# Mutating a minibinder against a DUF1828 domain-containing protein

We start with a 63-residue minibinder whose three helices lie against a DUF1828 domain-containing protein from Marinospirillum sp. Every structure and binding effect here is predicted by computation, not measured.

Target sequence: MNCEDAGALLNLTCKPVTDGLVFLQSPLSLAFDGSGLGAYVQELGNERYRISDNANTLFAAQTFGMASNAKRADQLQQIARSCKVELSDHGELFTVCKAEELPWFLARFMDAMTRIGQACLPRSGQAI

Starting design: SSKSAREIYEEFKKIAEDFKNNGNIDSEKFRELYREFQKFKEDEELYELISELKKEFYKLLVQ

Here is the predicted structure of the unmutated complex.
Amino acid sequence: MNCEDAGALLNLTCKPVTDGLVFLQSPLSLAFDGSGLGAYVQELGNERYRISDNANTLFAAQTFGMASNAKRADQLQQIARSCKVELSDHGELFTVCKAEELPWFLARFMDAMTRIGQACLPRSGQAI
Amino acid sequence: SSKSAREIYEEFKKIAEDFKNNGNIDSEKFRELYREFQKFKEDEELYELISELKKEFYKLLVQ
Repeated sequence: MNCEDAGALLNLTCKPVTDGLVFLQSPLSLAFDGSGLGAYVQELGNERYRISDNANTLFAAQTFGMASNAKRADQLQQIARSCKVELSDHGELFTVCKAEELPWFLARFMDAMTRIGQACLPRSGQAI
Repeated sequence: SSKSAREIYEEFKKIAEDFKNNGNIDSEKFRELYREFQKFKEDEELYELISELKKEFYKLLVQ
């Protein structure tokens, strides 16, 4: 996928990264850290695409001082799977879809990123 | 300040090492560095370089 095709079809801001890889950013949504909500889309061939956050969602959680434990990993994985998104054993959110599914899967992916980010926020504390 | 992709990677690497050694992350320094990192979401070099560090941070986060 190139940025002209993505921009025309998906109405998102698109930034090329390298051959077959773009970053798509929503102009209407913000991530929990105040940045633009966005995802990477990689061509896999045969009209398939891999959507990924490059592990940025959980990496950003460090700005909030999130406590870690093994039960939290299972909980986060369950949240992602409710949006048909996988959480890797290395902290990457990802999913694979066909070209015709891309707008719908991107919407669900950004929903998953939002839910994961919210689950990482402190209950009563403020980030300092 | 204008930092290169390599400099951002090296600073995050140092934060990870300090966390392993001291069990603590300097939240203010991490937040400031993360803000600089956000400017490089389309940068291929940083996209590739930081992958292993993110895995390391994840293990610290969810253990």

The binder gathers around the target's helical F59, touching it with F12, F30, Y34, F37, I50, K54 and F57. To one side, the binder's K41, E42, E44 and Y47 meet the target's strands. To the other, its Y58 rests against the target's L58, D89, H90 and G91.

## Trial 1: K54→T, K59→L, L60→T

These helix 3 mutations bring a predicted loss. The binder's K54 hydrogen-bonds to the target's N54 backbone and N56, whereas the shorter threonine only packs against A55 and F59. The binder's position 60 loses a backbone hydrogen bond to the target's S68, and its position 59 makes no steady contact either way. The lost bonds may matter, but we cannot single out one mutation.

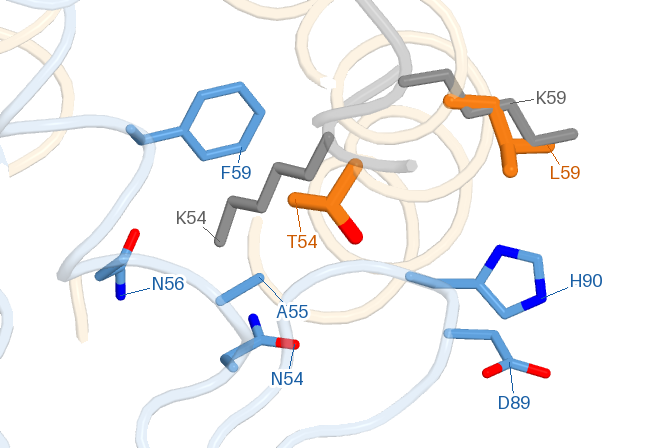
K54→T and K59→L near the target's N54, N56, F59 and H90, with old side chains gray, new ones orange and target residues blue. Only one of the repeated predictions is pictured each time, with dashes for its possible hydrogen bonds; a bond that most other predictions lack is treated as absent in the text.

## Trial 2: K54→R

The predicted effect is strongly negative. Arginine keeps lysine's charge, but the model no longer places the binder reliably, so we cannot say what becomes of the bonds to the target's N54 and N56.

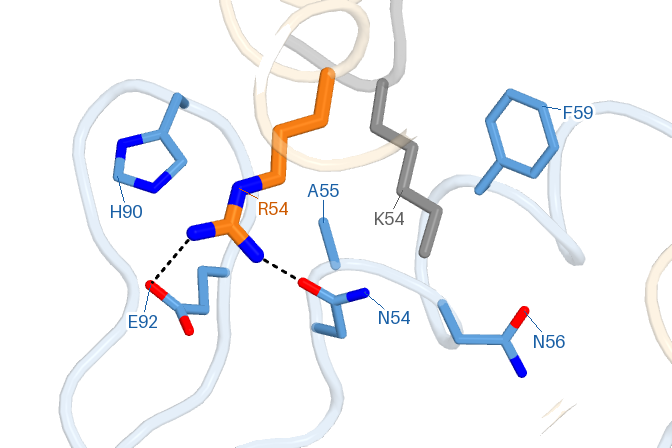
K54→R beside the target's N54, A55, N56 and F59.

## Trial 3: Y34→K

This design is predicted to bind far worse. In helix 2, Y34 hydrogen-bonds to the target's D33 and packs against F59, A60 and T63. Lysine yields no trustworthy pose, perhaps because a flexible chain cannot replace that broad ring.

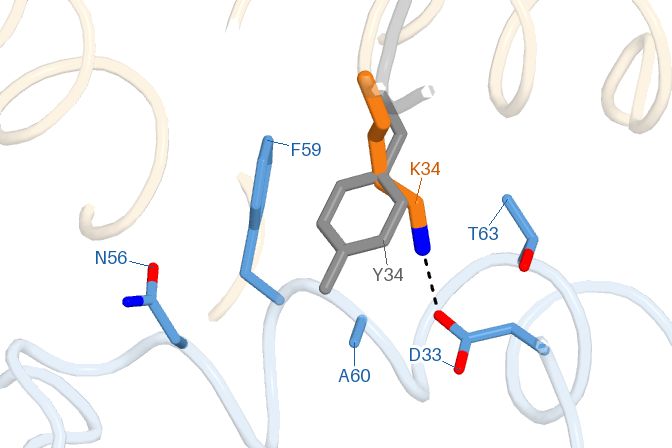
Y34→K near the target's D33, F59, A60 and T63.

## Trial 4: S27→Q

Predicted binding is improved. This helix 2 serine has no steady contact, while glutamine reaches the target's loop at G65. The extra length probably extends the edge of the interface. We carry Q27 forward in the best design so far.

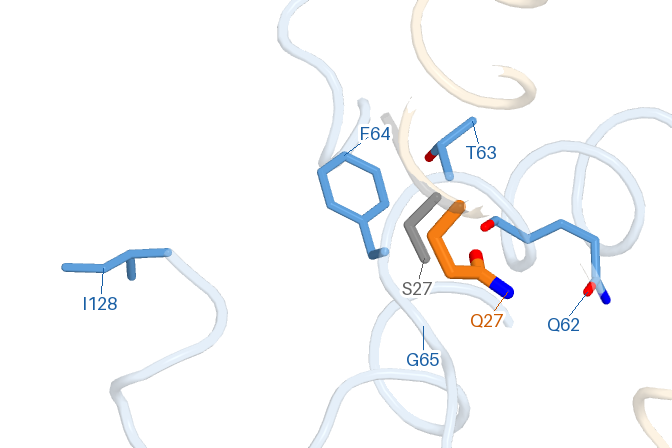
S27→Q near the target's Q62, T63, F64 and G65.

## Trial 5: K54→R

With Q27 present, this mutation gives a large predicted loss. Arginine keeps the hydrogen bonds to the target's N54 and N56. Elsewhere, the binder's F37, I50 and F57 lose packing against the target's N56, F59 and Q62, respectively, though Y47 and S51 gain contacts. The bulkier side chain may unsettle its neighbors in this setting.

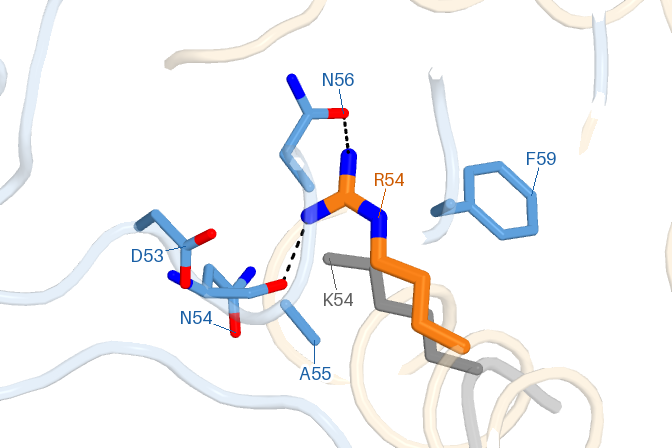
K54→R among the target's N54, A55, N56 and F59.

## Trial 6: E42→A, K59→D, V62→N

Together these give a predicted gain. In the binder's loop, A42 touches the target's K15 as glutamate did. The binder's position 59, previously without a steady partner, now hydrogen-bonds through aspartate to the target's H90. Near the binder's end, N62 trades valine's packing on the target's A73 for a hydrogen bond to S68.

The binder's Q27 also gains bonds to the target's backbone at Q62 and T63. These polar pairings plausibly help, though no mutation is isolated. All three join the best design so far.

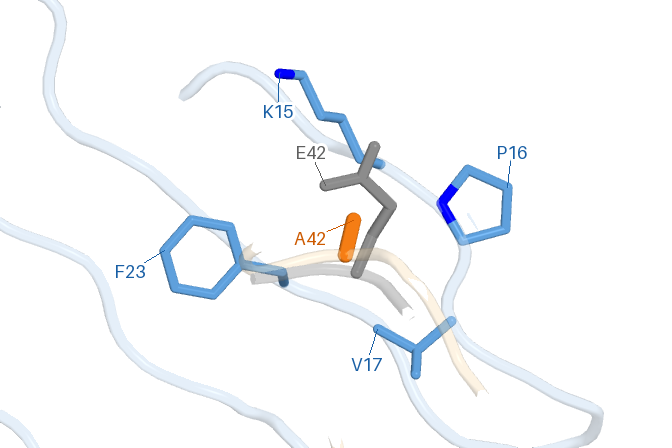
E42→A near the target's K15, P16, V17 and F23.

## Trial 7: F30→M, K41→P, K54→R

Predicted binding is reduced. In helix 2, F30 spans the target's F59, Q62 and T63, and methionine gives up Q62. The binder's P41 keeps lysine's contacts with the target's F23 and Y40, and R54 keeps its hydrogen bonds. The binder's Q27 leaves the target's G65, so a looser helix 2 edge is one possible cause.

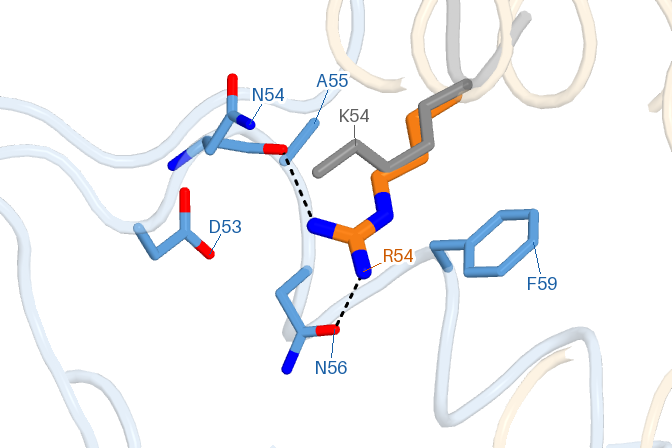
K54→R with the target's D53, N54, N56 and F59.

## Trial 8: E44→P

Here the predicted effect is negative. Early in helix 3, E44 packs against the target's V17 and T18 and hydrogen-bonds to T18. Proline keeps only V17. Its side chain cannot hydrogen-bond, which likely explains the loss.

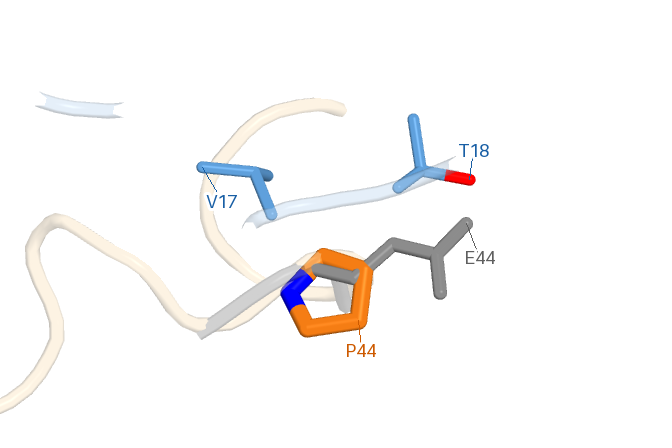
E44→P beside the target's V17 and T18.

## Trial 9: Y34→K, K54→R

The pair is predicted to bind much worse. The binder's K34 hydrogen-bonds to the target's T63 but gives up the ring's packing and its bond to D33. R54 keeps its bonds, and a new salt bridge from the binder's K55 to the target's E92 evidently does not compensate. Each mutation has already fared poorly alone, so both may contribute.

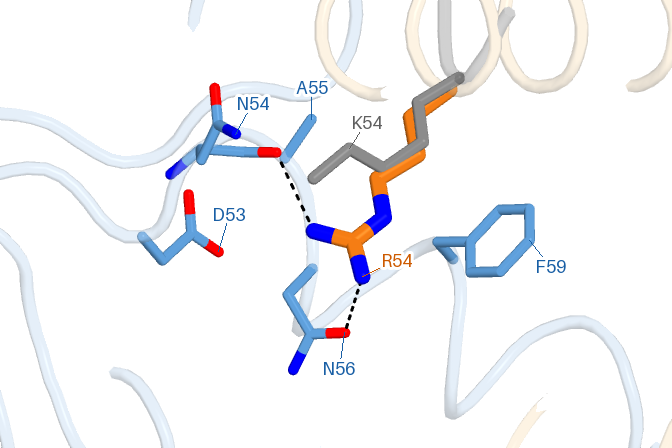
K54→R against the target's N54, A55, N56 and F59.

## Trial 10: E44→P, K54→R

We see a large predicted loss. The binder's P44 again loses the target's T18, while R54 retains its bonds to the target's N54 and N56. The binder's Q27 swaps its backbone partners, the target's Q62 and T63, for G65. The drop exceeds that of E44→P alone, suggesting that arginine adds a cost here.

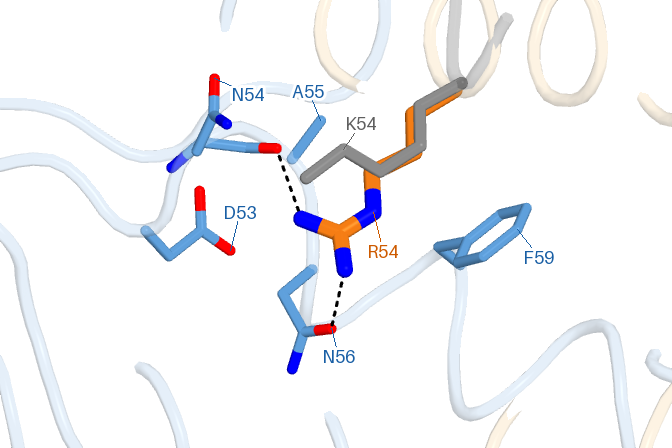
K54→R near the target's D53, N54, N56 and F59.

## Trial 11: F30→R, E44→P, N62→S

The predicted effect of this set is negative. The binder's R30 hydrogen-bonds to the target's Q62 backbone but leaves F59, a hydrophobic partner better suited to a ring. P44 loses the target's T18, and the binder's shorter S62 only grazes the target's S68. Any of these could contribute.

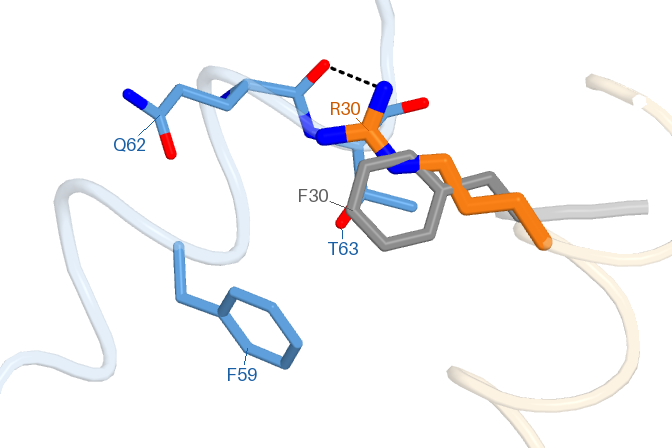
F30→R beside the target's F59, Q62 and T63.

## Trial 12: F12→I, F30→M, L61→M

This combination is predicted to bind worse. In helix 1, I12 scarcely reaches the target's F59, where phenylalanine packed. M30 again loses the target's Q62, while M61 in helix 3 keeps leucine's contact with it. The binder's Q27 also loses its contacts. Removing the rings probably loosens the fit around the target's helix.

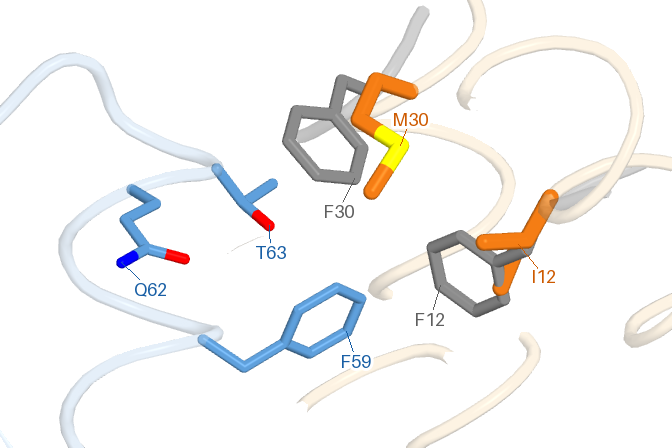
F30→M and F12→I around the target's F59, Q62 and T63.

## Trial 13: K41→P, K54→R

Predicted binding is improved, and both mutations enter the best design so far. Like lysine, P41 packs on the target's F23 and bonds through its backbone to Y40. R54 keeps its hydrogen bonds and adds packing on the target's N56, while the binder's Y47 regains a backbone bond to the target's N54.

Arginine made these same contacts in losing designs, so they do not explain the gain. Proline may stiffen the loop in a way that accommodates it, but P41 is not tested alone. Trial 7 differs only by F30→M, which ties that predicted loss to the methionine.

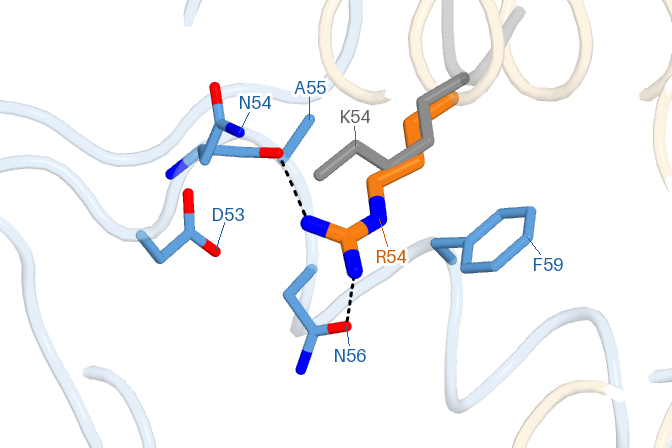
K54→R alongside the target's N54, A55, N56 and F59.

## Trial 14: Y34→K

The result is a large predicted loss. This time lysine forms a salt bridge with the target's D33 and still touches F59, A60 and T63. The contacts alone do not account for the drop. Presumably tyrosine's rigid, flat ring fits here in a way that an opposite charge cannot replace.

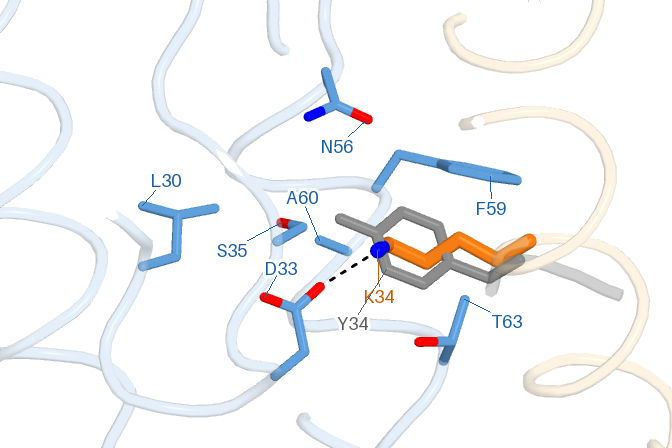
Y34→K among the target's D33, F59, A60 and T63.

## Trial 15: F30→M, Y34→K, E44→P

Predicted binding is sharply reduced. M30 loses the target's Q62, and P44 loses T18 and hardly meets V17. K34 bonds to the target's T63 and A60 backbone but abandons D33. The outcome agrees with each mutation's earlier predicted cost.

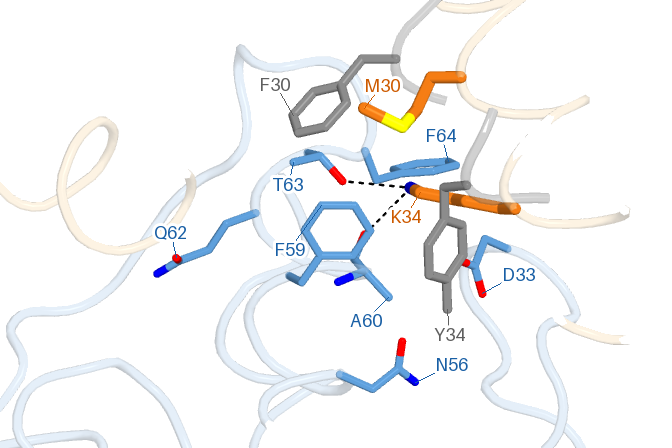
Y34→K and F30→M near the target's D33, F59, Q62 and T63.

## Trial 16: K3→L, Y34→K, S51→G

The predicted effect is strongly negative. Position 3, in the binder's opening loop, has no steady contact before or after. K34 only brushes tyrosine's former partners. In helix 3, glycine removes S51's hydrogen bond to the target's N54 and may also weaken the helix. Given trial 14, Y34→K could be enough to explain the result.

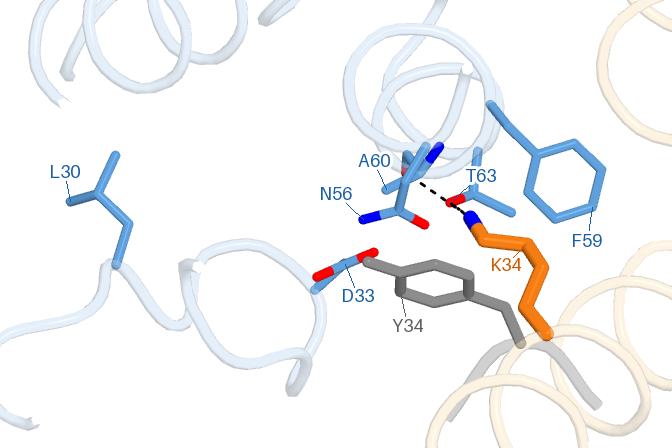
Y34→K with the target's D33, N56, F59 and T63.

## The final design and what the target wants

The best design overall comes from trial 13 and carries S27→Q, K41→P, E42→A, K54→R, K59→D and V62→N. Its interface is modelled with confidence, and it is predicted to bind far better than the start.

Final design: SSKSAREIYEEFKKIAEDFKNNGNIDQEKFRELYREFQKFPADEELYELISELRKEFYDLLNQ

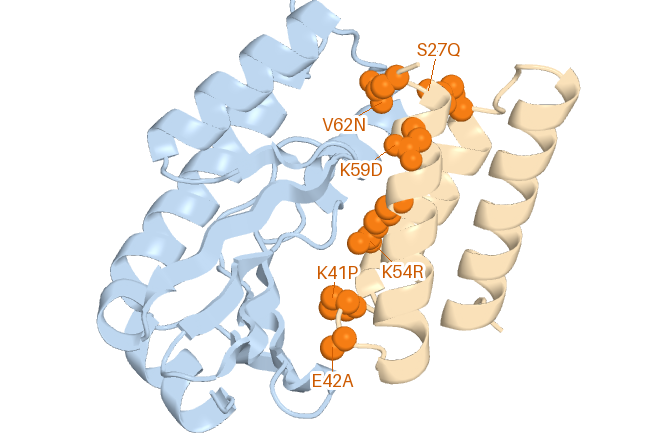
The final complex, with the target pale blue, the binder pale orange and side chains that differ from the start as orange spheres.

The predictions favor aromatic side chains around the target's F59. The evidence is strongest for the binder's Y34, which also hydrogen-bonds to the target's D33, and next for F30. The binder's F12 and F57 complete that cluster, with Y47 and Y58 packing on either side, though none of these is tested alone.

Around this core, the predictions favor polar side chains that reach a partner: the binder's Q27 toward the target's G65, and E44 to T18. The binder's D59 and N62, bonded to the target's H90 and S68, are supported only as a group with A42. Position 54 appears to need a long hydrogen-bond donor for the target's N54 and N56, with arginine favored only alongside P41.

The changes to avoid, by these predictions, are lysine at the binder's position 34, methionine at 30, proline at 44 and arginine at 54 on its own.